# Nanobody mutations against a Hyphomicrobiales ester cyclase

Target, an ester cyclase from Hyphomicrobiales: MGASPIFPRLATTCSAPRPAPAHREEDTMTPNDARKRLLAFRSRLYVDHDLGAVDDYLHPEFESDSPLIASPGREAYRQFVRMLHEGLPDLCPVEQTILVEHDRMMAMTHWRATHTGPFLGVAGTGKTLTFKTADRYELRDRQLYRHWDVVDRLDASMAIGLLRPV

Starting nanobody, numbered sequentially like the target: QVQLQESGGGLVQAGGSLRLSCAASGTIRSGGLMGWYRQAPGKERELVASITSRGRTNYADSVKGRFTISRDNAKNTVYLQMNSLKPEDTAVYYCAVQVLEGDTEIGFVHYWGQGTQVTVSS

Structure prediction before any mutation:
Amino acid sequence: MGASPIFPRLATTCSAPRPAPAHREEDTMTPNDARKRLLAFRSRLYVDHDLGAVDDYLHPEFESDSPLIASPGREAYRQFVRMLHEGLPDLCPVEQTILVEHDRMMAMTHWRATHTGPFLGVAGTGKTLTFKTADRYELRDRQLYRHWDVVDRLDASMAIGLLRPV
Amino acid sequence: QVQLQESGGGLVQAGGSLRLSCAASGTIRSGGLMGWYRQAPGKERELVASITSRGRTNYADSVKGRFTISRDNAKNTVYLQMNSLKPEDTAVYYCAVQVLEGDTEIGFVHYWGQGTQVTVSS
Repeated sequence: MGASPIFPRLATTCSAPRPAPAHREEDTMTPNDARKRLLAFRSRLYVDHDLGAVDDYLHPEFESDSPLIASPGREAYRQFVRMLHEGLPDLCPVEQTILVEHDRMMAMTHWRATHTGPFLGVAGTGKTLTFKTADRYELRDRQLYRHWDVVDRLDASMAIGLLRPV
Repeated sequence: QVQLQESGGGLVQAGGSLRLSCAASGTIRSGGLMGWYRQAPGKERELVASITSRGRTNYADSVKGRFTISRDNAKNTVYLQMNSLKPEDTAVYYCAVQVLEGDTEIGFVHYWGQGTQVTVSS
């Protein structure tokens, strides 16, 4: 029926008993691990157009407080990013700073895109857009749990004719 | 560090077809979006078509249904099949690649090809 293992399963290496954990959180990410996960999430989502990153990185109870997103949950976030892929398909960060403190992270990003499709209610103009964002994330259970942002839309809105100086 | 070589441009009559190719040479450690841009005289450069490393495509409205972008990741090559060409498609076509650079993976750098002329005569 099943084959017996050729080697004994009794390892001579002693797996040290783990000290009793203080609480049920599985893992504390190092700041470098958290930074790498956030970069991977943002690259997959915004540059690779991989909406599956929402499922892989966002906590099931994720909520965003962003003025650009219709409601707080993961599905509204996914729909917003889908719109970005259509409007700004070559959107990418040209510079990012990631700061991590405990369970909180900030991504400060300079973006570049070509206004190719609908963006902010304006059909594609072909113009190059640059803009800055600051995104704050909170972790829970190694996933992104809470988010809010600040988006500097003034220069982009003026470039596409949505706003004009007085 | 990365060089892009376009080929396949030329003169074609309206209604005709061309296939552009762009091969990337050099080491690409992280691949981002590859795309075709075009610039007609006196106009700004515009994105025509783009494809991500996972194969997601986007097209400008003016070329939807007529142009098809594809990529061969093993050869680091992107293609643009252009069908039903119109005189309005006359432009220099540029290949571009976004590459994530730096030990910290801080941002993407755009690499551009030299451009290939496409001329569509009536």

All structures and binding effects described here were computed, not measured.

## CDR3 along the target strand

Trial 1, L100→R/G107→A, was predicted to be advantageous. Both mutations lay in CDR3. Binder G107 had only grazed the target's P93–E95 strand, whereas alanine's methyl group packed against V94 and E95. Position 100 made no stable contact as leucine or arginine, and binder I106 lost its backbone hydrogen bond to target Q96. The new packing is a plausible source of the gain, although neither mutation was tested alone. This variant became the parent.

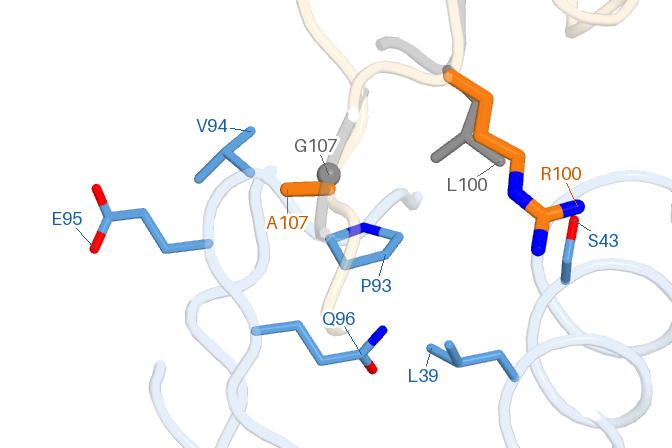
L100→R/G107→A near target L39, S43 and P93–Q96, with old side chains in gray, new ones in orange and target residues in blue. These views use one predicted model apiece and draw its polar contacts as dashes; the description keeps to bonds found in a majority of the models.

## CDR2 by the target's D48–D50 segment

In trial 2, R54→F/R100→Y was computed to be strongly unfavorable. Binder R54, in CDR2, had formed a salt bridge with target D50, despite lying near the like charge of target R44. Phenylalanine could not supply that bridge, and tyrosine removed a second positive charge at position 100. The variant had no reliable predicted pose, so its own contacts could not be read, and the parent was kept.

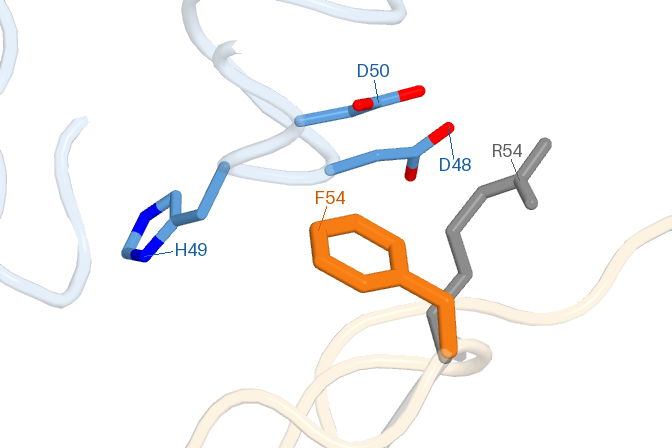
R54→F beside target D48, H49 and D50.

S53→K/R100→M, in trial 3, gave a much poorer predicted binder. Binder S53 had brushed target D48. A lysine might seem a natural partner for that acid, but its long chain may not have fitted where serine sat. The complex could no longer be modelled with confidence, and the loss of binder R100 may also have mattered.

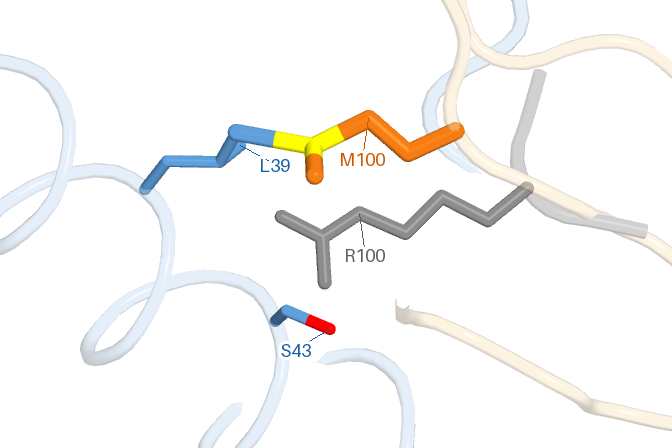
R100→M with target L39 and S43.

## The surface from target V47 to P93

Trial 4 introduced R100→N/F108→N and was predicted to be severely damaging. In the parent, CDR3 residue F108 rested on target V47, C92 and P93, while its backbone hydrogen-bonded to that of P93. Small, polar asparagine would cover this nonpolar patch poorly, a likely reason why no dependable pose emerged.

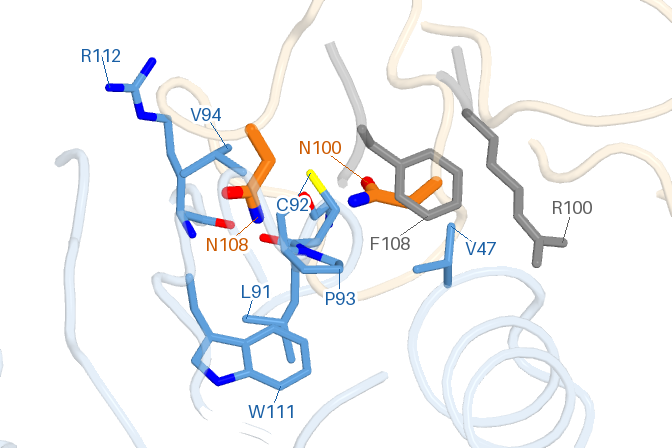
R100→N/F108→N laid onto the parent's pose, near target V47, D90–V94 and R112.

The computed effect of S50→N/F108→M in trial 5 was also very unfavorable. Methionine kept binder position 108 hydrophobic but traded a rigid, flat ring for a flexible chain. In CDR2, asparagine enlarged binder S50, which had only just reached target P89. Either mutation could have unsettled the fit, and the binding mode became uncertain.

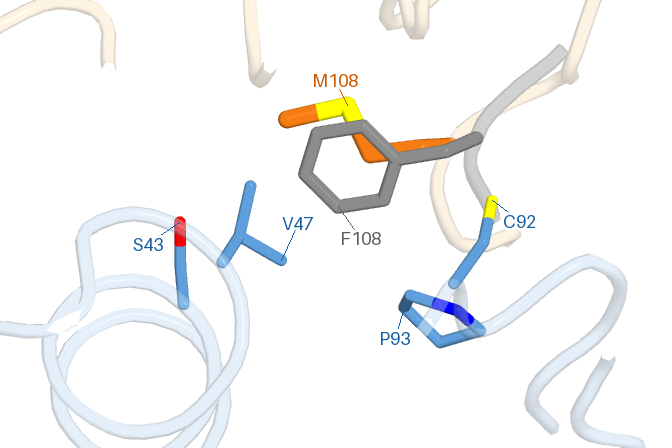
F108→M with target S43, V47, C92 and P93.

Trial 6, Q98→L/H110→Q, produced a far poorer predicted binder. Binder Q98, in CDR3, had hydrogen-bonded to the backbone of target D90 and packed on C92, which binder H110 touched only lightly. Leucine is similar to glutamine in size, but its side chain cannot form that hydrogen bond. Leaving a target backbone group without a partner may explain why the variant could not be placed reliably.

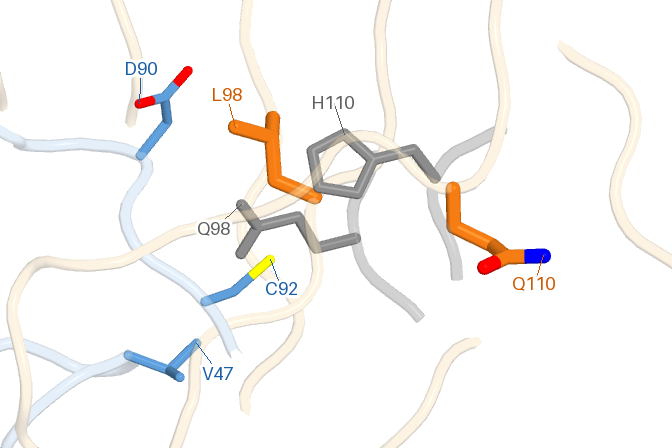
Q98→L/H110→Q laid onto the parent's pose, with target V47, D90 and C92.

For trial 7, the CDR2 pair T52→D/R56→L was predicted to be highly damaging. Binder T52 had packed against target D48 and H49, and binder R56 against H49. The pair added a negative charge and removed a positive one next to the target's acidic D48 and D50. Repulsion was a reasonable suspect, though there was no trustworthy pose in which to check it.

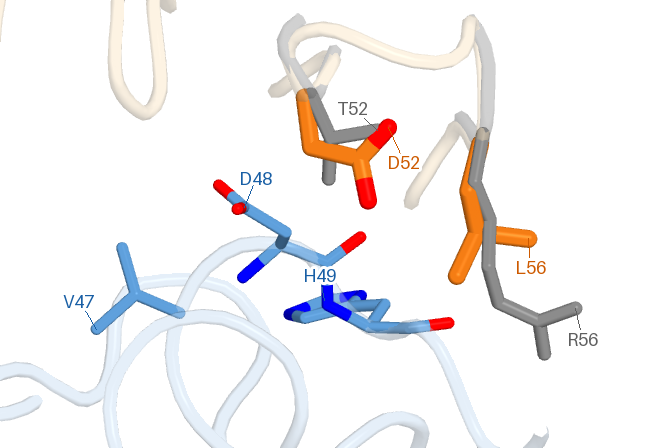
T52→D/R56→L laid onto the parent's pose, beside target V47, D48 and H49.

F108→L/H110→V was computed to be strongly unfavorable in trial 8. Both CDR3 rings near target C92 became smaller aliphatic groups, and the model found no convincing arrangement. Binder H110 had made little contact, so the more likely cost was leucine's reduced coverage of target V47, C92 and P93.

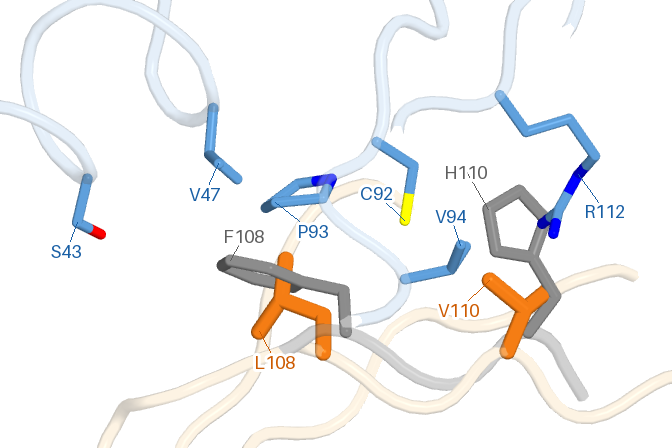
F108→L/H110→V near target V47, C92, P93 and R112.

Trial 9 combined R56→T/F108→L, again giving a much poorer predicted binder. Threonine shortened the binder side chain that had lain against target H49. The pose was undetermined even with binder H110 intact, which added to the suspicion around leucine at position 108.

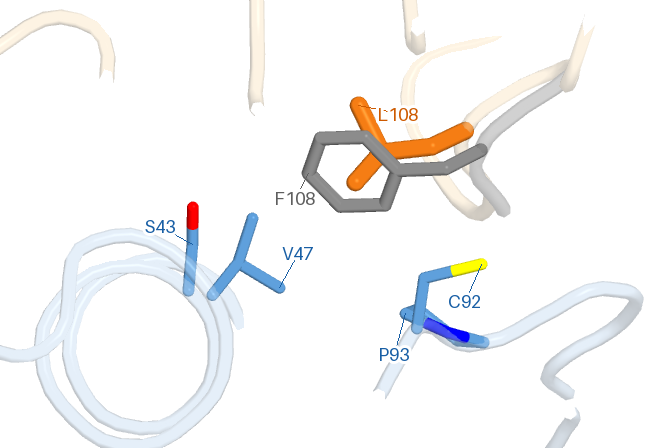
F108→L with target S43, V47, C92 and P93.

With N58→G/F108→L, trial 10 was predicted to be severely damaging. Binder N58, in CDR2, had hydrogen-bonded to the backbone of target H85 and packed on P89; glycine had no side chain for either role. No reliable complex resulted. F108→L had now fared badly with three different partners, suggesting that hydrophobicity alone was insufficient there, although each partner could have carried its own cost.

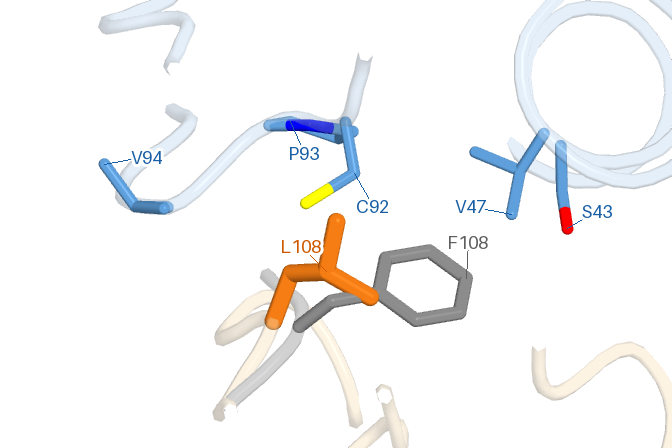
F108→L laid onto the parent's pose, near target V47 and C92–V94.

## The margins of the interface

Trial 11, Y59→A/R100→L, was computed to be very unfavorable. Binder Y59, in CDR2, had made only glancing contact with target T116, and R100→L restored the starting residue at a position with no steady partner. The contacts did not explain why the pose became unreliable. The tyrosine may have supported the nanobody's own structure, or the arginine's charge may have acted at a distance.

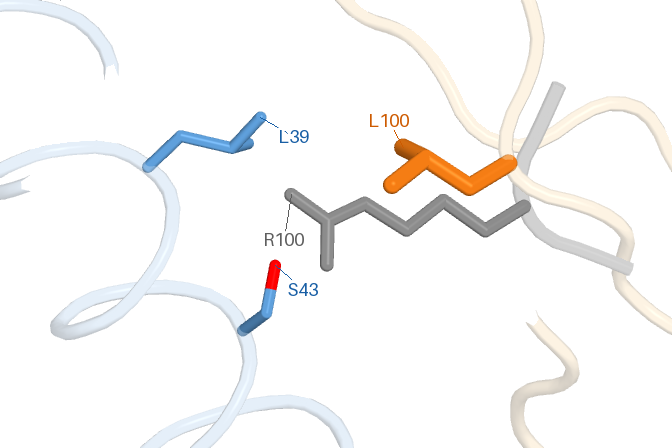
R100→L with target L39 and S43.

A far poorer predicted binder came from S53→G/E105→P in trial 12. Binder S53 had lain loosely against target D48, while CDR3 residue E105 skimmed target R35, L39 and Q96–I98. Glycine loosens a backbone, whereas proline restricts it and removes an amide hydrogen. Altered loop shapes might therefore account for the lack of a well-defined complex.

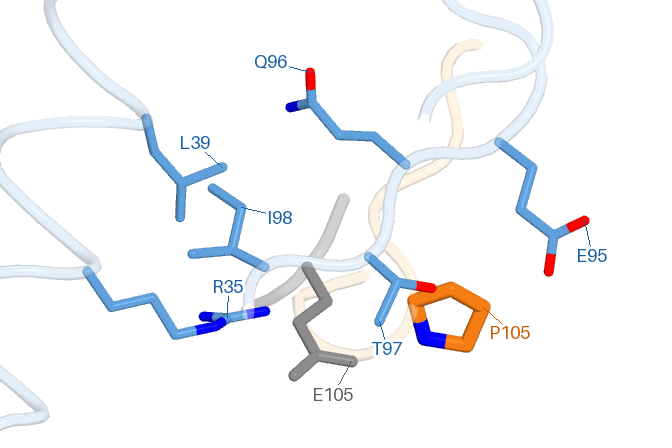
E105→P near target R35, L39 and E95–I98.

In trial 13, S50→R/A107→I was predicted to be highly damaging. Arginine put a long, charged chain where binder S50 had just reached target P89, and isoleucine enlarged the alanine that packed on target V94 and E95. Crowding was possible at either site, but without a credible pose the two could not be told apart.

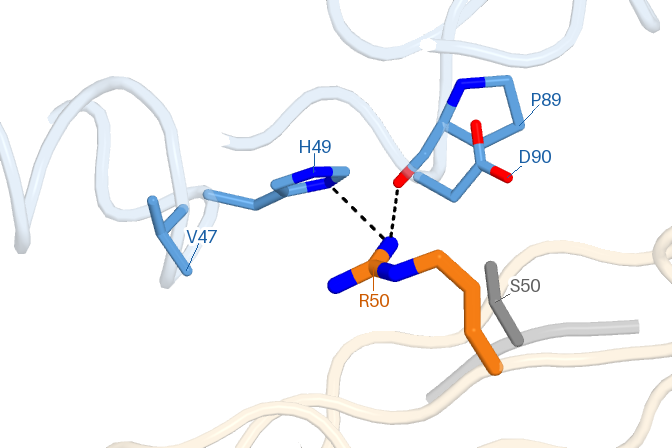
S50→R among target V47, H49, P89 and D90.

The trial 14 pair, Y59→G/E105→P, was computed to be strongly unfavorable. It removed the binder's ring near target T116 and again placed proline beside the target's Q96–I98 stretch, leaving the binding mode unresolved. Both positions had also been mutated in earlier unsuccessful pairs, a reminder that faint contact does not guarantee that a residue is dispensable.

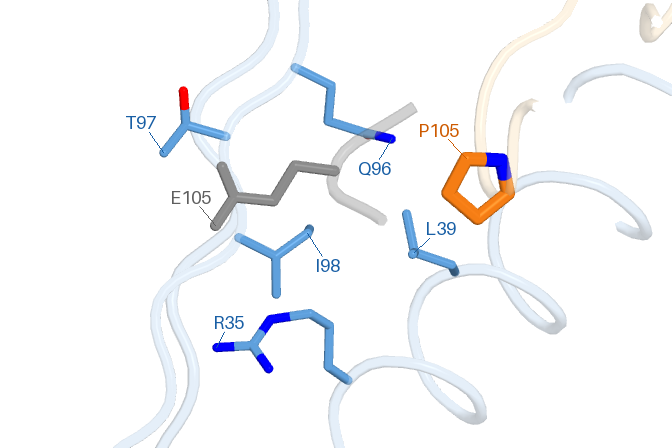
E105→P laid onto the parent's pose, near target R35, L39 and Q96–I98.

Trial 15, E105→M/A107→V, yielded a much poorer predicted binder with no dependable pose. Methionine removed the binder's negative charge near target R35, and valine added nonpolar bulk against target V94 and E95. Proline was absent this time, so if position 105 was responsible, losing the glutamate itself may have mattered. The parent was still the variant from trial 1.

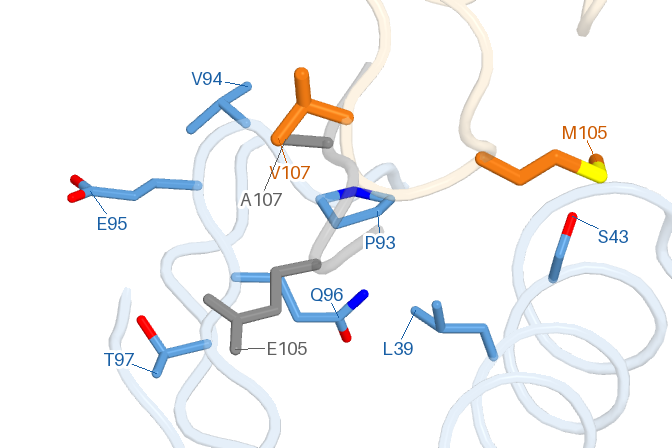
E105→M/A107→V near target L39, S43 and P93–T97.

## The target's P89–D90 and H49–D50 loops and adjoining strand

Trial 16 made L33→F/A107→T, which was predicted to be highly advantageous. In CDR1, L33 had packed only on target D90, while phenylalanine also reached P89, a proline whose ring suits an aromatic neighbor. Threonine kept alanine's contacts with target V94 and E95 and added P93. Because threonine is branched and close to valine in size, bulk alone was an unlikely explanation for trial 15. Its hydroxyl may have suited this partly polar strand, or the accompanying mutations may have made the difference.

Elsewhere, binder framework residues Y37 and E44 gained packing on target T116 and T125, respectively, and binder S53 formed a hydrogen bond with target D48. Binder L47 lost contact with target D90 and T114, and binder R54 lost its salt bridge to target D50. Neither mutation could be credited separately, and both were carried into the new parent.

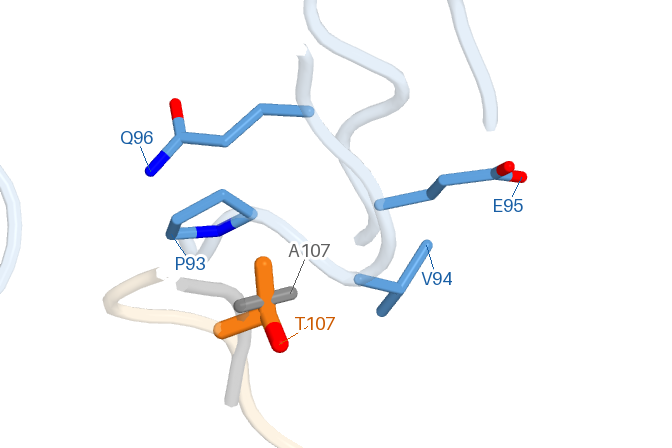
A107→T against target P93–Q96.

Q98→L/F108→W, in trial 17, was computed to be very unfavorable. Leucine again removed the binder side chain that hydrogen-bonded to the backbone of target D90. Tryptophan preserved aromatic character but may have been too large for the patch formed by target V47, C92 and P93. With no reliable pose and two changes at once, tryptophan's own effect remained unknown. The parent was retained.

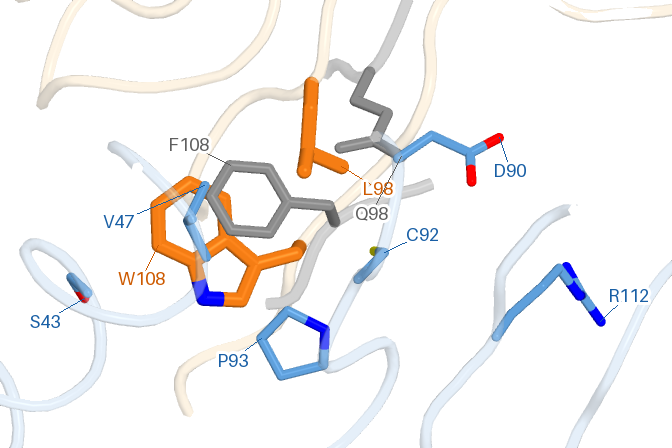
Q98→L/F108→W near target V47, D90, C92 and P93.

Trial 18, G31→L/R56→I, gave a better predicted binder. In the parent, R56 had packed on target H49, hydrogen-bonded to its backbone and formed a salt bridge with target D50. Isoleucine gave up those polar bonds but packed on both residues. Meanwhile, binder R54 regained its salt bridge to target D50 and packed against D50 and R44, perhaps making a second arginine unnecessary. In CDR1, G31 had grazed target D48, and leucine made no stable contact, so any contribution from it was probably indirect. Both mutations were kept. This result also suggested that the losses in trials 7 and 9 owed more to the partner mutations than to removing R56.

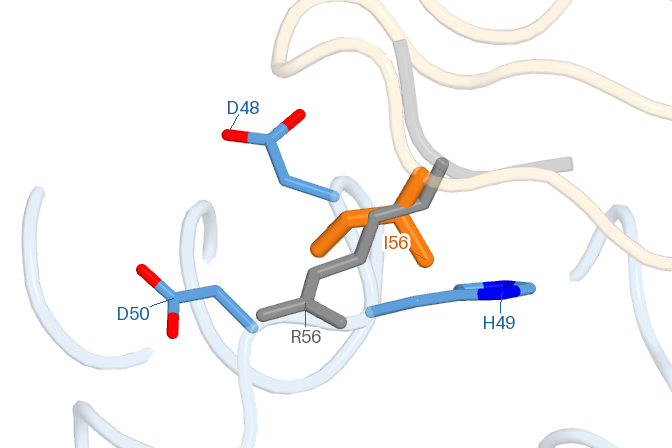
R56→I beside target D48, H49 and D50.

## What the target wants from a binder

The best design came from trial 18 and differed from the start by G31→L/L33→F/R56→I/L100→R/G107→T. It was a far better predicted binder than the starting nanobody, with a confidently modelled interface.

Its sequence: QVQLQESGGGLVQAGGSLRLSCAASGTIRSLGFMGWYRQAPGKERELVASITSRGITNYADSVKGRFTISRDNAKNTVYLQMNSLKPEDTAVYYCAVQVREGDTEITFVHYWGQGTQVTVSS

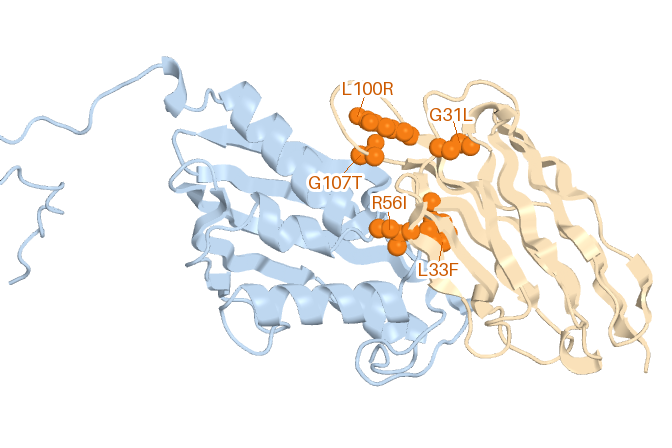
The whole final complex, with the target in pale blue, the binder in pale orange and side chains that differ from the start as orange spheres.

The predictions favor a CDR3 that lies along the target's C92–Q96 strand. Phenylalanine at binder position 108 covers target V47, C92 and P93, threonine at 107 follows the strand, and the nonpolar I106 reaches target L39 and S43. Around target P89 and D90, they favor an aromatic ring at binder position 33, hydrogen-bonding side chains at Y37 and Q98, and nonpolar packing from L47. Binder H110 adds a hydrogen bond to target R112.

At the target's D48–D50 segment, the favored arrangement has small hydroxyl side chains at binder positions 52 and 53, arginine at 54 to pair with D50, and isoleucine packing at 56.

The predictions argue against replacing binder F108 or Q98, adding negative charge at 52, enlarging S50, or removing Y59, E105 or R100, even though those last three make little or no contact. All of these warnings come from paired mutations, and the one against replacing F108 has the most consistent support.